Side-chain edits in a minibinder against a putative amidohydrolase

A phenylalanine on a β-strand, surrounded by loops rich in serine and threonine, marked the site examined here. The target was a putative amidohydrolase from Fibrobacteraceae, possibly a single domain of it, and the binder was a 92-residue minibinder. All structures and binding outcomes below came from computation, and none was measured.

Target sequence: MANAYLIQTEPRPNGIEATFSRVREMVLQANPTAGSLILLPEMFATGFLTNPPTASAEDLTSREAPTPRFLQALADETQCAILGGGIEAFASESLPFCNWTGLFKPGKSTPQAFYRKRHPFADEAKHFTAGTKFASFDWQGFSVSPFICFDLRFPEDFRLARASGASLLTVQAEWPTSRALHFKTLLRARAIENQCYVLACSRAGKAFATSSAFGPNGEELLDADSAEKTFCVNLDVSQVNAARANFPLPLPKIHV

Starting binder sequence: GSDEELDKFFYQLRWFLLRYADEDEAARMRRILESDDPDAADEVLRLLRRIARKNGGRNRKRILRKVKKLGEFYRKNRKELLEFLRRKRRRR

Predicted starting complex, target first:
Amino acid sequence: MANAYLIQTEPRPNGIEATFSRVREMVLQANPTAGSLILLPEMFATGFLTNPPTASAEDLTSREAPTPRFLQALADETQCAILGGGIEAFASESLPFCNWTGLFKPGKSTPQAFYRKRHPFADEAKHFTAGTKFASFDWQGFSVSPFICFDLRFPEDFRLARASGASLLTVQAEWPTSRALHFKTLLRARAIENQCYVLACSRAGKAFATSSAFGPNGEELLDADSAEKTFCVNLDVSQVNAARANFPLPLPKIHV
Amino acid sequence: GSDEELDKFFYQLRWFLLRYADEDEAARMRRILESDDPDAADEVLRLLRRIARKNGGRNRKRILRKVKKLGEFYRKNRKELLEFLRRKRRRR
């Protein structure tokens, strides 16, 4: 039995430090049990930026990079694993930015997993390099594979994670309300077809689709509104095992 | 201090590996860094350069400069870096 916390927050107009303070306040107020997993929205500190984000991009190799520093401090303070990210500078040749998430664990100096969004969306693709790798990490008996927003439209990526052993798929997003039906439908589909839990942490506000959670048979585990709040979801890896025993799936061999 | 410089080296190296290395390369680097093998300094540098070349491009000059600095620091401080790792392992 394991708890995940979805921090449905929106960036503060006064800058990333105000957003960090608000996120910390929300997490502490939820009082998460040590060992829990905490998820943040896509680009939680700045919101989703489609123009060149030069002023907001961070050199992740610097200890002065504010987002990794904040996330590591929060992991240490709460004794929880934190899945969060932002905008990476100096990622590649012609597209200098990456949209990323990382796993920050208590007592570590750097993230223990790192994922770059594989499918930049529309104007994002003009300035952001696509990630070429999958990430995977162990948490409370789950094998977890993180994804970001537009990645959700690419079921082959989620299937590869399943074939690699994933039992929990996460989606950090800022997804518009106008396509909220697509968001919720696709999240449920990814849970059903891959026999995984699926958790999505979304930006707060009426302009965005809400955070969601689905079990390995497609059971809806969270009925979220658009308000700025924290949701807690309880996960049980035995439910994944039971779903797979009831309906064994022939999976392709992994070829990269 | 000196421990501060050693810690900075590992921080930058870990981020380099997270950003650019595949799983096999990262695992190999961790094994080399914990090894007493006298050839470790050359192997670290070769592996860093291989990873950098696979991931070069417009930022290639910047990436290769970081690799050169990391390799030089490792070569000069290998004994101290190994002891630093062993101290951190004993605390854990």

In the starting model, the binder's first helix lay across the target's Leu60–Arg63 and Ser109–Arg116 segments, while a binder loop and the fourth helix reached the target loop bearing Phe90. Each mutant was built on the running best, initially this starting design, and compared with it.

With Gln12Tyr/Arg19Leu, binding to the target was predicted to be far poorer. No reliable complex could be modelled, and the edits were discarded. In the first helix, binder Gln12 had only grazed target Thr61, whereas Arg19 had formed a salt bridge with target Glu88 and rested on Phe114. Leucine could offer that carboxylate no polar partner, a plausible cost, although the bulky tyrosine may also have contributed.

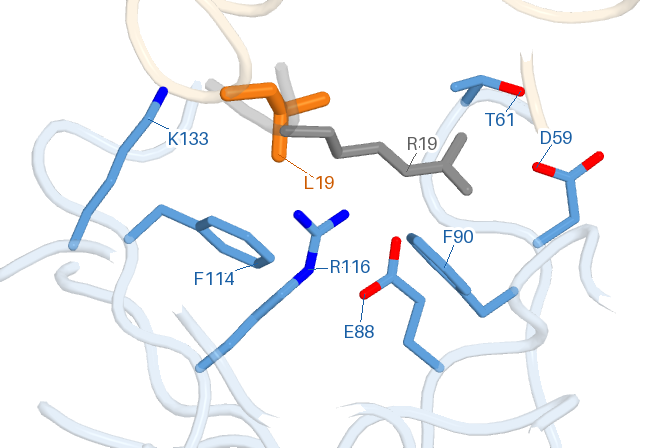
Arg19Leu near target Glu88, Phe114 and Arg116, with the old side chain in gray, the new one in orange and target residues in blue. Here and below, any dashes link polar atoms that lie close in one sampled model; the text goes by what most predictions agree on, which may be fewer bonds.

The modelled interaction of the Leu18Met mutant lost much of its strength against the running best. Binder Leu18, also in the first helix, had packed against target Pro111 and Phe114, and methionine gave no dependable pose. Because both side chains are hydrophobic, the result suggested that this patch suited the compact, branched shape of leucine more than a longer, flexible chain. Leucine was kept.

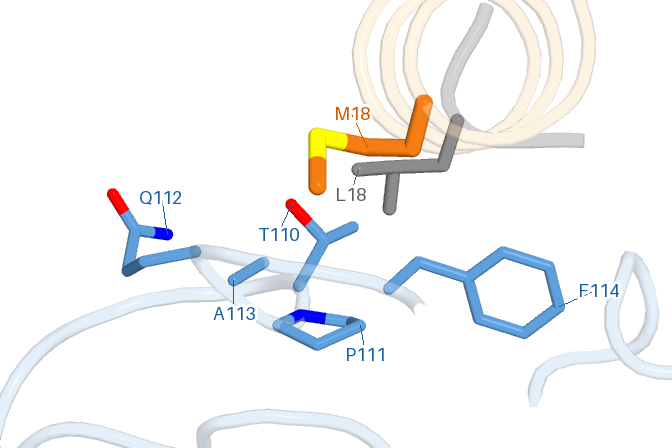
Leu18Met beside target Pro111, Ala113 and Phe114.

Against the target, Lys8Gln/Arg62Val was predicted to perform better than the running best, which it replaced. Binder Lys8 had made no stable contact, while glutamine lightly touched target Thr61 and Arg63. In the fourth helix, Arg62 had lain against target Phe90, and valine settled on Ala91 instead. Binder Tyr11 lost its packing on target Ser62. Removing positive charge near target Arg63 or fitting a small nonpolar group against the loop could each have helped, but the effects were not separated.

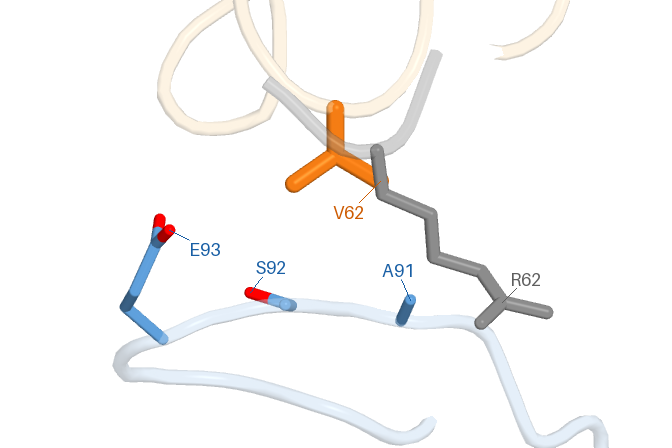
Arg62Val near target Ala91, Ser92 and Glu93, with the old binder laid onto the new pose.

For Trp15Leu/Arg58Pro, the computed result was a severe deterioration in binding. Binder Trp15, in the first helix, had hydrogen-bonded to the backbone of target Leu60 and packed among Leu60, Thr61, Pro68, Thr110, Pro111 and Phe114. Arg58, in the binder loop, had leaned on target Leu95. Leucine lacked the indole's breadth and its hydrogen-bond donor, and proline may have distorted the loop. The mutant had no credible bound arrangement and was dropped.

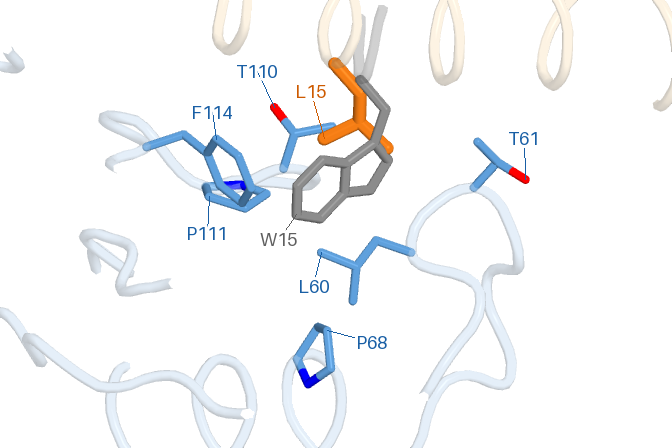
Trp15Leu among target Leu60, Thr61, Pro111 and Phe114.

The calculations indicated that Asp7Gln/Trp15Tyr strongly disfavored complex formation. Binder Asp7, early in the first helix, had formed a salt bridge with target Arg63, which neutral glutamine could not reproduce. Tyrosine kept an aromatic ring at position 15, but with a smaller surface and a differently placed donor. Either change might have explained the lack of a well-defined pose, and neither was retained.

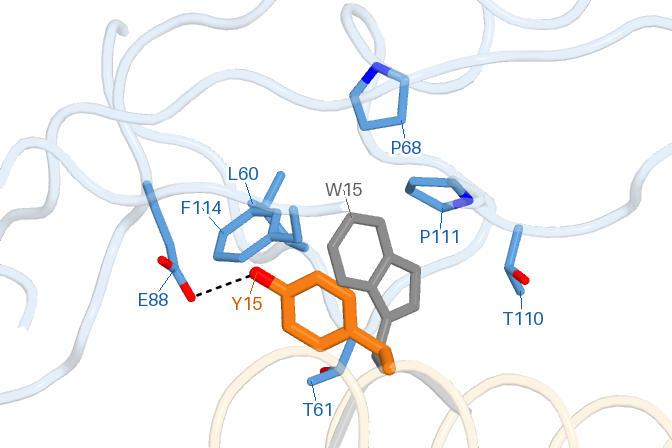
Trp15Tyr near target Leu60, Pro68, Pro111 and Phe114.

With Tyr11Phe/Asn59His, binding was expected to be better, and this mutant became the running best. In the first helix, Phe11 preserved the tyrosine's packing on target Thr61, Arg63 and Thr110 and also reached Ser62. In the binder loop, Asn59 had by then been resting on target Phe90 and hydrogen-bonding to Ser92 and Thr129. Histidine kept these contacts and added a hydrogen bond to the backbone of target Leu95. Its ring, able both to pack and to hydrogen-bond, seemed suited to this mixed surface, though the gain belonged to the pair of edits.

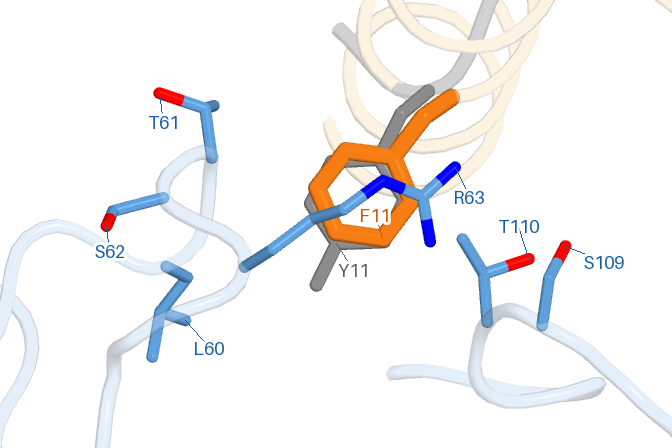
Tyr11Phe beside target Thr61, Ser62, Arg63 and Thr110.

The predicted interaction of Phe11Tyr/Gln12Arg was far weaker than that of the running best. The restored tyrosine packed much as phenylalanine had, exchanging target Ser62 for Ser109, and Arg12, like glutamine, only brushed target Thr61. Binder Trp15, Arg19 and Tyr20 picked up contacts, but His59 lost its bond to the target Leu95 backbone. These shifts did not readily explain so large a decline. The mutant was set aside.

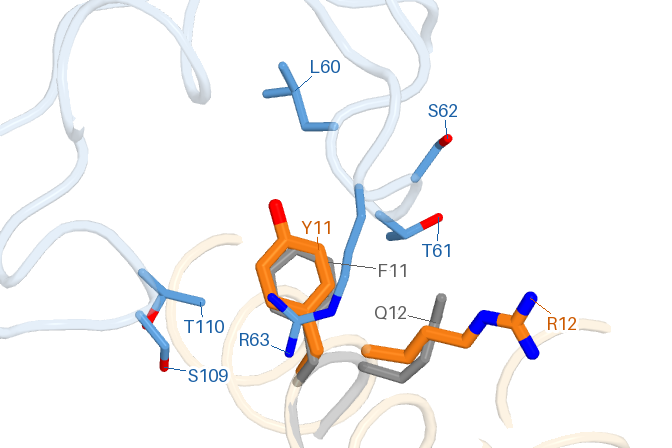
Phe11Tyr/Gln12Arg near target Thr61, Ser62, Arg63 and Ser109.

Gln12Arg/Arg14His performed worse than the running best in the model and was not adopted. Binder Arg14, in the first helix, had hydrogen-bonded to target Ser109 and packed on Thr110. The shorter histidine barely reached Thr110, suggesting that length mattered here, while Arg12 again made little of target Thr61. Elsewhere, the backbone of binder Leu18 gained a hydrogen bond to target Lys133, but Trp15 slipped off target Pro68 and His59 lost its bond to Leu95.

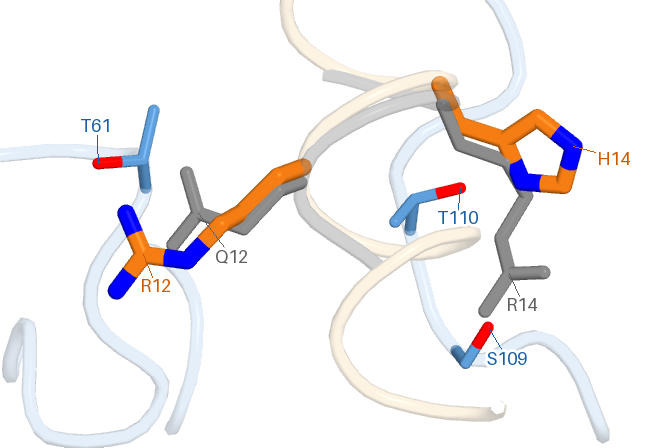
Gln12Arg/Arg14His near target Thr61, Ser109 and Thr110.

For Leu17Val/Leu18Ala, predicted binding deteriorated sharply. Binder Leu17 had been marginal, just touching target Lys133, but Leu18 had covered target Pro111, Ala113 and Phe114. Alanine probably left that hydrophobic patch unfilled, and β-branched valine may have weakened the first helix. No convincing complex emerged, and both leucines stayed.

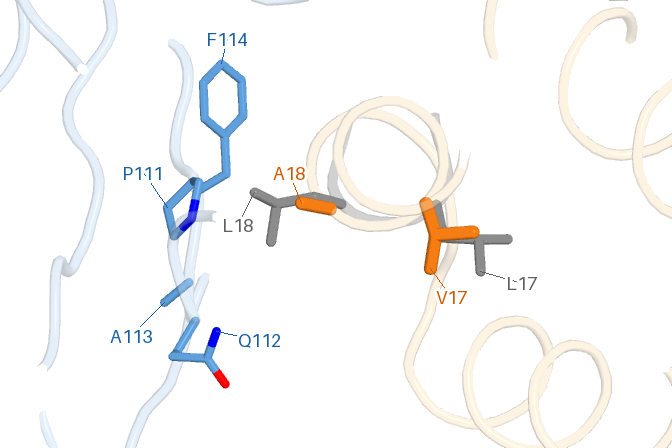
Leu17Val/Leu18Ala near target Pro111, Ala113 and Phe114.

According to the calculations, Trp15Leu alone strongly disfavored the complex and was rejected. The tryptophan's hydrogen bond to the target Leu60 backbone and its packing from Leu60 across to Phe114 gave way to no trustworthy pose at all. This edit was therefore sufficient for a large predicted loss without Arg58Pro, probably because leucine could neither span the two target segments nor donate the bond.

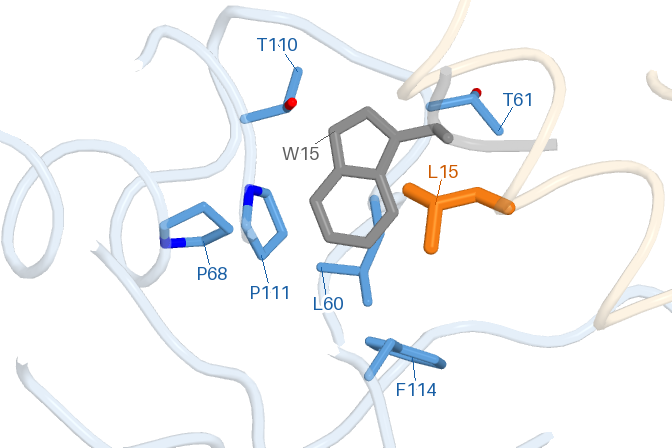
Trp15Leu between target Leu60 and Thr61 and the segment bearing Pro111 and Phe114.

With Arg19Gln, binding was predicted to be better, and the edit was carried forward. Binder Arg19 had paired with target Glu88 but had also placed its positive charge beside target Arg116. Glutamine replaced the salt bridge with a hydrogen bond to Glu88, still packed on Arg116 and hydrogen-bonded to it through the backbone. Packing on target Phe114 lapsed in this model, as did that of binder Trp15 on Pro68. A neutral amide apparently satisfied the carboxylate while relieving repulsion, whereas the earlier leucine could only have done the latter.

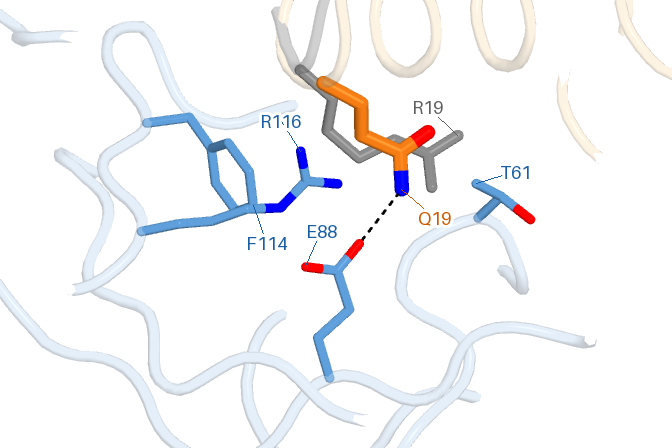
Arg19Gln near target Glu88, Phe114 and Arg116.

The modelled interaction of Arg14Lys/Lys66Leu lost a great deal of strength, and the running best stood. Binder Arg14 had by then been hydrogen-bonding to both target Ser109 and Thr110. Lysine still packed on Thr110 but bonded only to Ser109, perhaps for want of the broad guanidinium group. In the fourth helix, Leu66 gave up the lysine's faint contact with target Thr61. Binder Gln12 and Trp15 also lost contacts with Thr61, which new contacts from Gln8 and Gln19 evidently did not offset.

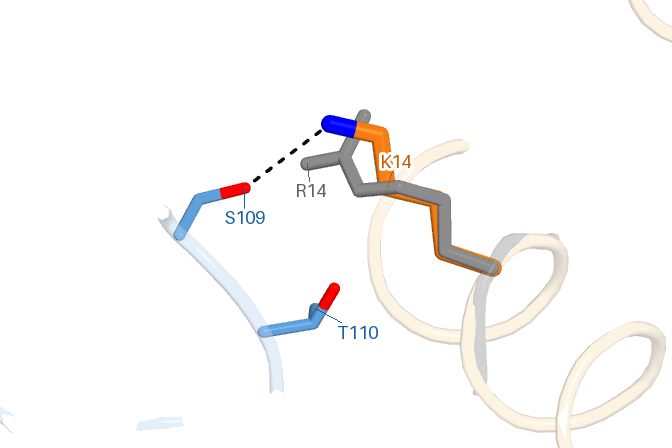
Arg14Lys beside target Ser109 and Thr110.

Gln8Asp/Glu23Lys was computed to perform better against the target and became the running best. Binder Gln8 had been hydrogen-bonding to target Arg63, which aspartate only skimmed. In the second helix, Glu23 had made no lasting contact, and lysine just reached target Ser136. The contacts did not account for the gain, although extra negative charge near Arg63 may have helped.

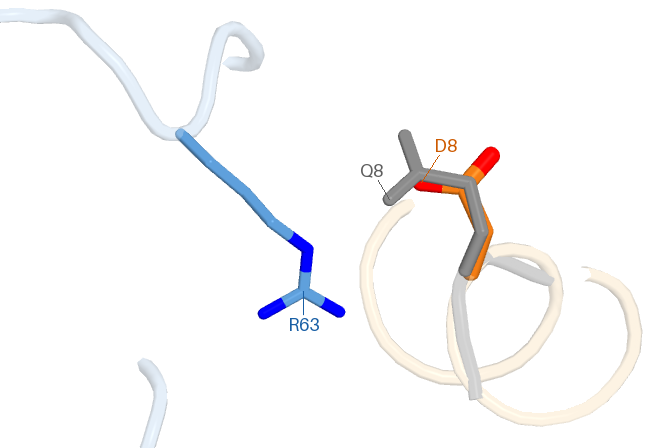
Gln8Asp beside target Arg63.

The calculations indicated that Phe11Tyr/Ala21Gly strongly disfavored complex formation, and it was not kept. Tyrosine packed on target Thr61, Arg63 and Thr110 just as phenylalanine had. In the loop after the first helix, Gly21 turned the alanine's slight contact with target Lys133 into a backbone hydrogen bond. Binder Trp15 regained target Pro68, but His59 lost its hydrogen bonds to target Leu95 and Thr129. Both returns to tyrosine thus coincided with a loosened His59 and a large decline, though neither was tested alone.

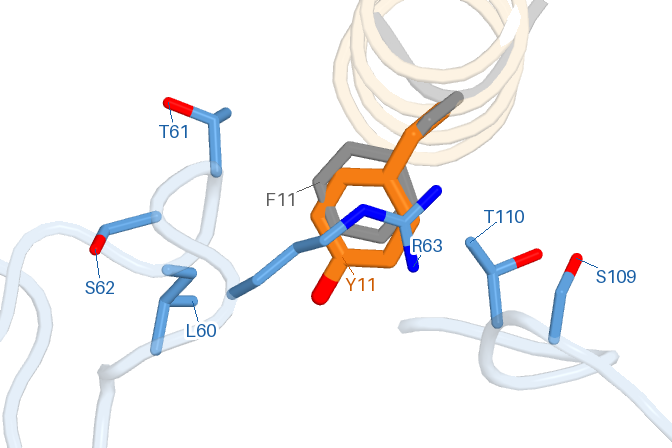
Phe11Tyr near target Thr61, Arg63 and Thr110.

The best design overall carried Lys8Asp/Tyr11Phe/Arg19Gln/Glu23Lys/Asn59His/Arg62Val. It was predicted to bind far better than the starting design, with a confidently modelled interface.

Final binder sequence: GSDEELDDFFFQLRWFLLQYADKDEAARMRRILESDDPDAADEVLRLLRRIARKNGGRHRKVILRKVKKLGEFYRKNRKELLEFLRRKRRRR

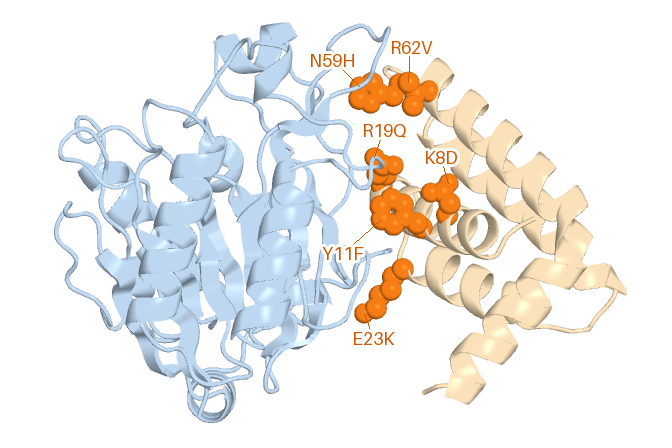
The whole final complex, with the target in pale blue, the binder in pale orange and side chains that differ from the start as orange spheres.

The predictions favored a first helix anchored by Trp15, bonded to the target Leu60 backbone, and Leu18, seated on target Pro111, Ala113 and Phe114. Single edits supported both residues, as they did a neutral, polar Gln19 between target Glu88 and Arg116. Paired edits gave less direct support for Phe11 against target Thr61, Arg63 and Thr110, acidic residues at binder positions 7 and 8 near Arg63, Gln12 beside Thr61, and Arg14 reaching Ser109. At the target's Phe90 loop, the favored designs used a hydrogen-bonding His59 and a small, nonpolar Val62. The models argued against shrinking Trp15, reshaping Leu18 or keeping a positive charge beside target Arg116 and, more tentatively, against a purely nonpolar residue at position 19, tyrosine at position 11 or a shorter side chain at position 14.